# Shaping a minibinder against an Aspergillus BTB domain protein

A tryptophan on a helix near the target's C-terminus was the landmark of this site, its broad indole ring flanked by leucine, valine, methionine and further aromatic side chains. The target was a BTB domain-containing protein from Aspergillus, possibly one domain of it, and the binder was a 64-residue protein with three helices.

Target sequence: MDSEFSKCLSSPLFTFVVGQERKEITVHSRPLANLSSPLNNLMNGKMQEANRRQADWSGVEEMTFVLLCEYAYTRDYTPPLCSKREIPQPPAETEDNIGKAEQASDQASNAATDAATEQETAAVSDAPAEPETPTEPEIVDELKAEATPEAEQSSTHFSGHTLPYREKSIWTQHLQDKFKTLSVQYTNSHNCALSARKDVFAPKGNSHPWEDFTPVFLGHAKLYILADKYCILPLADLVLYKLETTLAKFNLCEENISDVIELIRFSYQWTRPNDALRLLITTYVVSVLGQIGENTEFQELLMDGGFFVLDLWQMMWC

Starting binder: MSKAEIFSEQFEKLYSEDPNLKKLFEFYSEGDPSDLSPEEEEEFRKLFPSFSELFLSFFLDFLR

A model of the two together, with the target as the first chain:
Amino acid sequence: MDSEFSKCLSSPLFTFVVGQERKEITVHSRPLANLSSPLNNLMNGKMQEANRRQADWSGVEEMTFVLLCEYAYTRDYTPPLCSKREIPQPPAETEDNIGKAEQASDQASNAATDAATEQETAAVSDAPAEPETPTEPEIVDELKAEATPEAEQSSTHFSGHTLPYREKSIWTQHLQDKFKTLSVQYTNSHNCALSARKDVFAPKGNSHPWEDFTPVFLGHAKLYILADKYCILPLADLVLYKLETTLAKFNLCEENISDVIELIRFSYQWTRPNDALRLLITTYVVSVLGQIGENTEFQELLMDGGFFVLDLWQMMWC
Amino acid sequence: MSKAEIFSEQFEKLYSEDPNLKKLFEFYSEGDPSDLSPEEEEEFRKLFPSFSELFLSFFLDFLR
């Protein structure tokens, strides 16, 4: 009867009114109250909220509150889900003038499929000793676009066109290495406790350009802001780890640069200088400058200025 | 001299010749930006557009 779980189950209930729709969510008080002194004072102190067993959190989105509660009860949380962006489909050619656009698209798909997948060369693995001598030399010359930069092998599971990285110098390699170093630090700090549901809590990358990751990025960032506001330092650190991992697995394409820009804007609006979230953001951005630097929306972000541009400059300088 | 070192020298020369940009950079690099008073913060906000234009110009050269 004295286990921490038993104490949580027997703790008094408390109701949060969350979001603009003012949804009432009732939870055990001990899991949340144990996260920090500010939460304990809110729920169990002498303030009006503790007497009413209710707090007005209409400024906190329901999703963010649910993630906080998941952490309070399980000491981990499920990453926010992406949504589906509407990529304007080019209309099938207006049938007024041209009615073959769909066929051309189908023919291209069929040709690629026929060329790539139907050769089961499993027999080749059985007899590797015989480089048979097909005398087809000229096709090799037409494949001289085989300069295979490692950056273009970034995702074989991404269905869209990943932005190429324009490698310019040892300096741009240095900027990429800063994010890799940060990734290793977060992995080492959080590569510990295993649970039966470890894969449920694991951050995922994107597989398709129509996956809108703005809710993923902002879901993490909003939880970070809430955790920071209530001094829940282990949660704030866990969020930075999950956000870093998401960014590390994120396949940049033209459609989703805005997802990253929204993360940058939100993060700088709600944090103070020298915040660890700002450090994560700028370290990531310098690592992908070769992919996003010429994007018009990113350049507009740079012209808006502010502490983001100062942080970016300082990171590149070092 | 590497491209990065050339970029750094050119940028440092430009900011050192503008007293307002010099103040902004020195405070940000050596001070604690989280300790800014509301008055200091407003003064620095007036400088951000000039810094952003300078940075974007060098940033585009960096990408080439």

All structures and changes in binding described here were computed, and none was measured.

That tryptophan, W313, was surrounded at the start by the binder's F11, F25, F51 and F55. Binder helix 1 lay against target W171 and W317, and helix 2 against F307 and L310. Helix 3 ran across a largely nonpolar surface that included L289, L302, M303 and V309. Each design was made from the current lead, the best sequence up to that point, and compared with it.

## L56R

With L56R, the binder was predicted to bind worse. L56, on helix 3, had rested against target Q299 and M303, whereas the arginine version could not be placed on the target with confidence. A long, charged side chain may have been a poor substitute for leucine beside methionine. The starting sequence remained the lead.

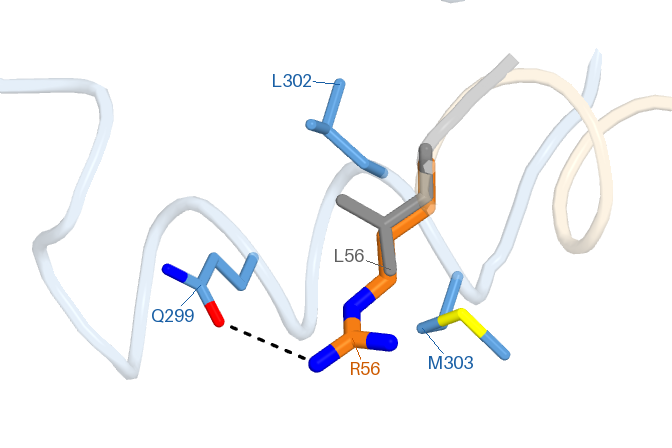
L56R near target Q299, L302 and M303, with the old side chain in gray, the new one in orange and target residues in blue. The close-ups each come from a single predicted structure, whose polar contacts are dashed; some don't hold up in repeat predictions, and the text doesn't count them.

## L24Y/L56F

Predicted affinity was lower for L24Y/L56F. L24, on helix 2, had touched target L310, and L56 had touched Q299 and M303. Both leucines became larger aromatic residues, and no reliable bound arrangement emerged. Crowding was a plausible cause, but this design could not assign it to either position. Neither swap was kept.

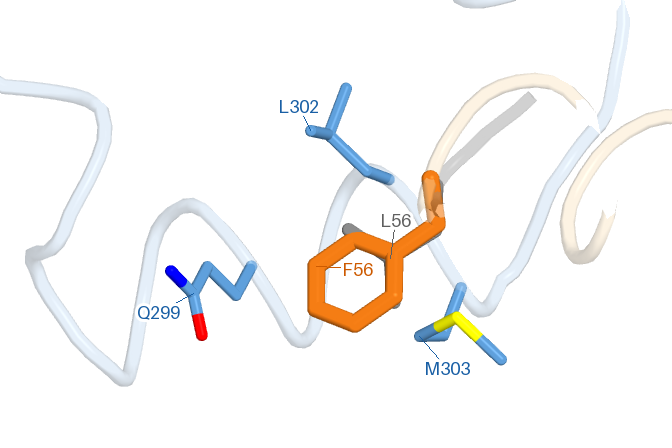
L56F beside target Q299, L302 and M303.

## E41K/E53D

The E41K/E53D design was less likely to bind, by the model. On helix 3, E41 had formed a salt bridge with target R272, and E53 had leaned on M303. Lysine would bring like charges together, while aspartate has less reach than glutamate and favors helices less. Either could have mattered, since the docking became too uncertain to interpret. The pair was dropped.

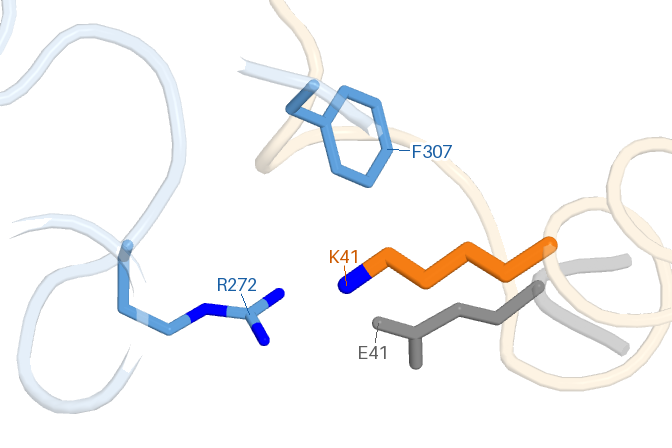
E41K near target R272 and F307, with the variant laid onto the earlier design's pose.

## R64Q

R64Q left predicted binding about the same. Neither arginine nor glutamine at the binder's C-terminal position held a lasting contact with the target, which probably explained why removing the charge mattered so little. The lead did not change.

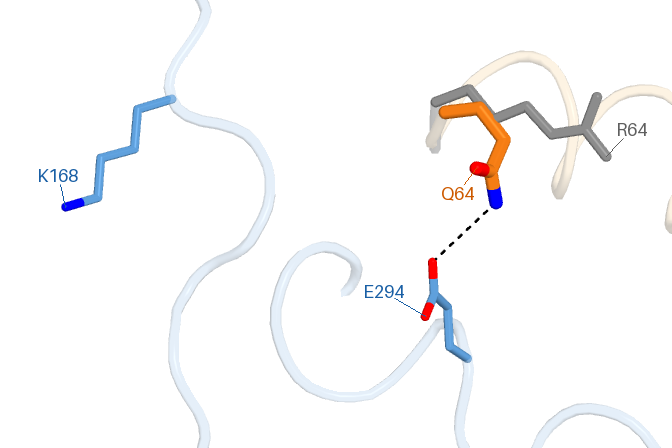
R64Q with target K168 and E294.

## F48T

The modelled interface improved with F48T. The phenylalanine on helix 3 had lain against target G306, F307 and L310. Threonine gave up F307, kept G306 and L310, reached G305 and formed a hydrogen bond to the backbone of G306. Elsewhere, binder F11 lost its contact with W317.

Glycines leave their backbone accessible, so this target loop plausibly suited a small hydrogen-bonding side chain better than a large ring. This design became the current lead.

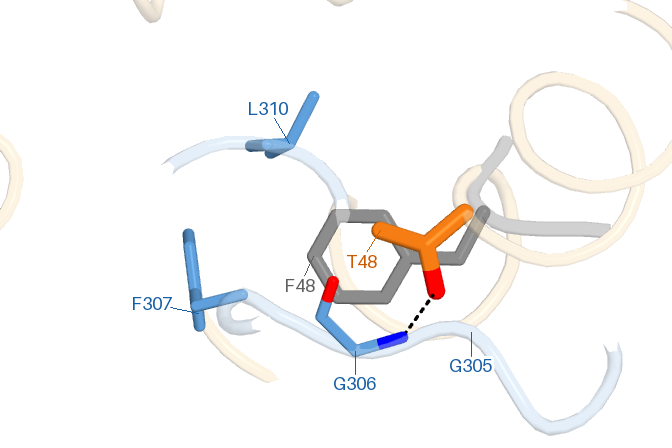
F48T against target G305, G306, F307 and L310.

## F51I/F62L

F51I/F62L was inferior by the score. In the lead, F51 had met target V309, L310 and W313, while F62, farther along helix 3, had met W171 and M316. The model found no convincing placement for the variant. Both replacements were still hydrophobic, which suggested that ring shape or size mattered at one or both positions. The phenylalanines were retained.

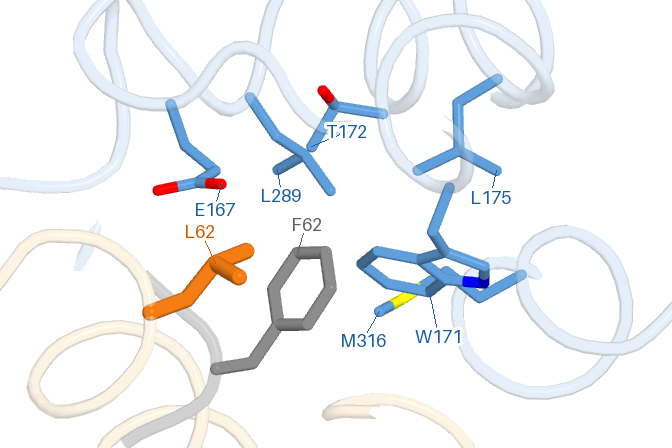
F62L among target E167, W171, T172, L175, L289 and M316.

## F11W/P49K

Together, F11W and P49K gave a higher predicted affinity. On helix 1, W11 contacted target W313 as F11 had. On helix 3, P49 had only grazed M303, and K49 brushed M303, D304 and G305. Elsewhere, binder F25 gained contact with L310, and F44 with G306 and F307. The D32 hydrogen bond to target N274, the E41 salt bridge to R272 and the F59 contact with F298 all disappeared.

The larger ring may have covered W313 better, or replacing proline may have relaxed the helix and put a favorable charge near D304. Neither swap was tested alone, and both entered the lead.

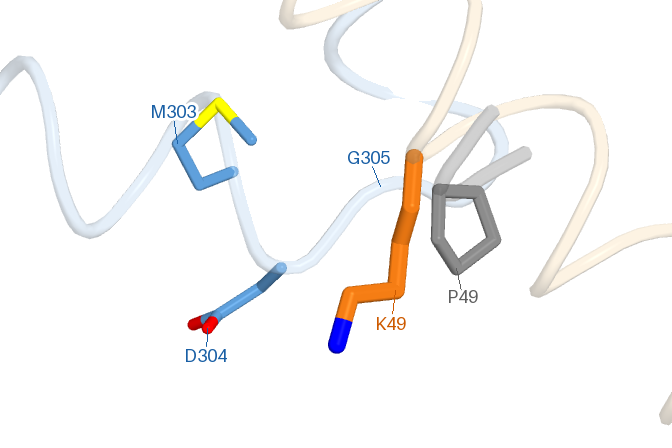
P49K beside target M303, D304 and G305.

## F59L

The binder was predicted to bind better after F59L. On helix 3, F59 had touched target L289, G293 and M316, while leucine kept only L289 in this comparison. Its neighbor, binder F58, gained contact with W313. The smaller side chain may have let the helix settle more comfortably, although the contacts alone did not establish that. F59L was carried forward.

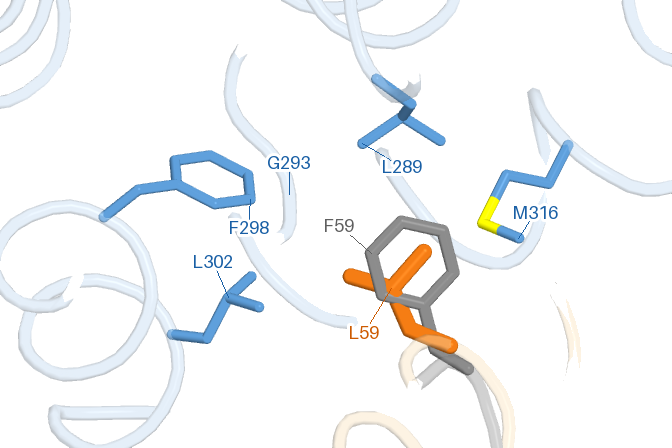
F59L among target L289, G293, F298, L302 and M316.

## D32L

By the score, D32L was on a par with the current lead. The aspartate, in the loop after helix 2, had by then formed a salt bridge with target R272. Leucine exchanged this for a nonpolar contact with F307, while binder P33 lost its own contact with that ring. The gains and losses may have cancelled, and D32 stayed.

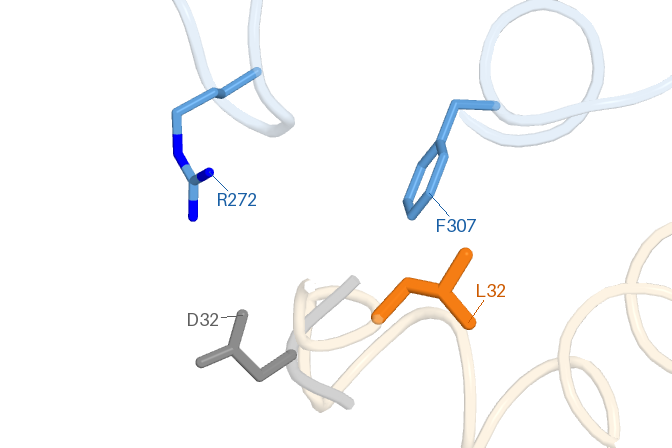
D32L near target R272 and F307.

## K23R

Predicted affinity was essentially unchanged by K23R. This helix 2 position stayed positively charged and made no persistent target contact with either residue. Binder T48 lost touch with L310, apparently at little cost. The swap was not adopted.

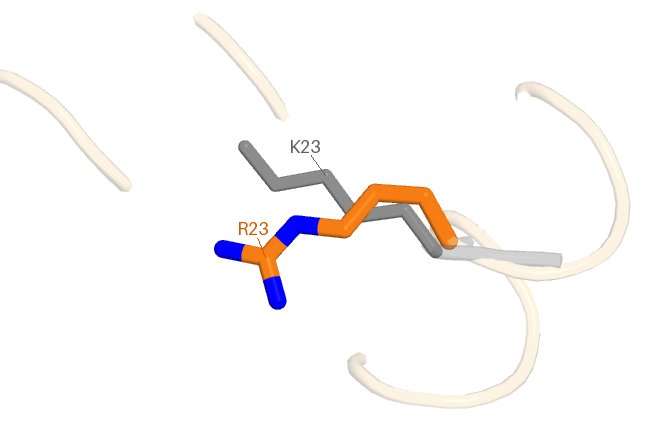
K23R, with no target residue close enough to be drawn.

## L56F

The modelled interface deteriorated with L56F alone. Phenylalanine met the same target residues as leucine, Q299 and M303, so the contacts did not explain the decline. A rigid ring may have fitted that surface less well. This swap could also have contributed to the earlier L24Y/L56F result, though the lead had since changed. L56 was kept.

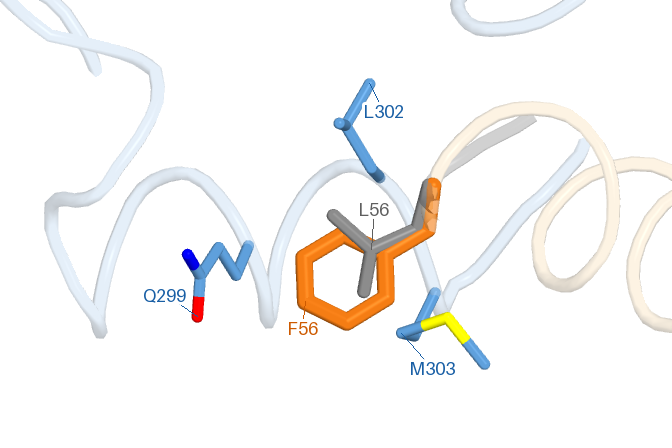
L56F against target Q299, L302 and M303.

## F25W/L56V

The F25W/L56V design was about as likely to bind as the lead, by the model. On helix 2, W25 preserved the contacts of F25 with target L310 and W313 and added Q314. V56 kept Q299 and M303 and added L302, while binder L63 reached R166 and E294.

The wider contact brought no predicted advantage. Alongside the arginine and phenylalanine results, this suggested that position 56 suited a modest aliphatic side chain, although the two swaps could have offset each other. Neither was carried forward.

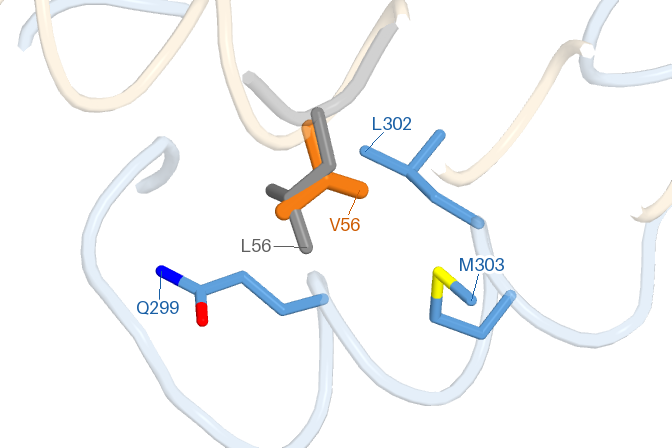
L56V against target Q299, L302 and M303.

## A4R

A4R was superior by the score. Alanine, near the start of helix 1, had touched only target W171. Arginine kept that contact, extended to W317 and hydrogen-bonded to the W317 backbone. Binder F7 and F58 also gained contact with W171, and S8 with W317, while F62 lost E167.

Arginine can lay its long side chain against aromatic rings while donating a hydrogen bond at its tip, which probably suited this pair of tryptophans. The design became the current lead.

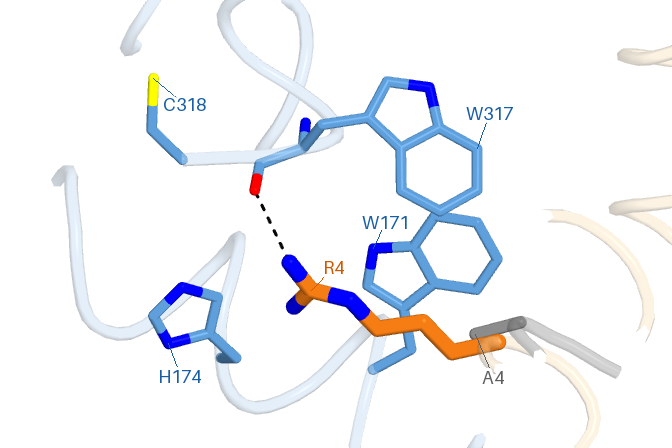
A4R among target W171, H174, W317 and C318.

## F25W/L60N

Predicted binding held roughly level with F25W/L60N. W25 again added target Q314 to the L310 and W313 contacts. On helix 3, both L60 and N60 merely skimmed Q299, so a polar residue there probably disturbed little. With a different partner swap, the larger ring at 25 again showed no net benefit, and the lead stood.

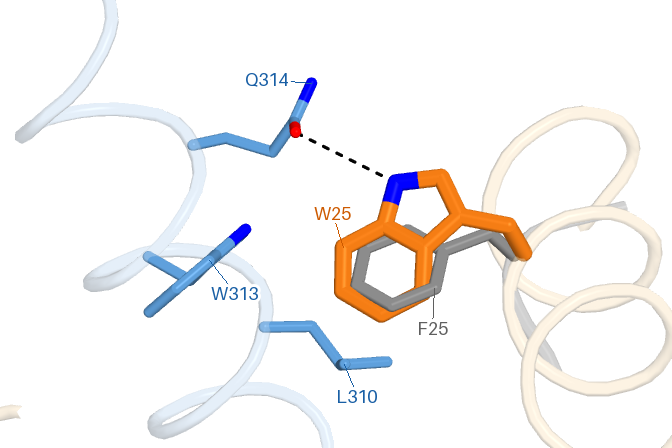
F25W against target L310, W313 and Q314.

## The resulting design

The best design overall carried A4R/F11W/F48T/P49K/F59L. It was predicted to bind far better than the starting sequence, and its interface was modelled with confidence.

Final binder: MSKREIFSEQWEKLYSEDPNLKKLFEFYSEGDPSDLSPEEEEEFRKLTKSFSELFLSFLLDFLR

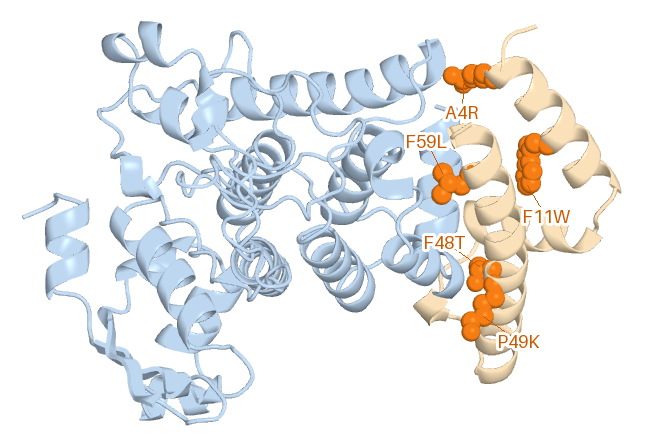
The whole final complex, with the target in pale blue, the binder in pale orange and side chains that differ from the start as orange spheres.

## What the predictions favored

The predictions favored an aromatic center, with binder W11, F25, F51, F55 and F58 around target W313, and F7, F58 and F62 against W171. Binder Y28 lay against F307 and L310 and hydrogen-bonded to D311. Many of these positions were never varied, so their support came from the modelled structure alone.

Around that center, the favored choices were arginine at 4 for W171 and W317, a small hydrogen-bonding threonine at 48 for the glycine loop, and leucine at 56 and 59 for the patches around M303 and L289. W11 and K49 were supported only as a pair. Positions 23, 60 and 64 tolerated the swaps tried, and the salt bridge from D32 to R272 could be traded for a nonpolar contact.

The predictions argued against arginine or phenylalanine at 56, against returning to phenylalanine at 48 or 59, and against the combinations F51I/F62L and E41K/E53D. Overall, they favored keeping the rings that met the target's tryptophans, with smaller side chains on helix 3 beside the target's glycines and M303.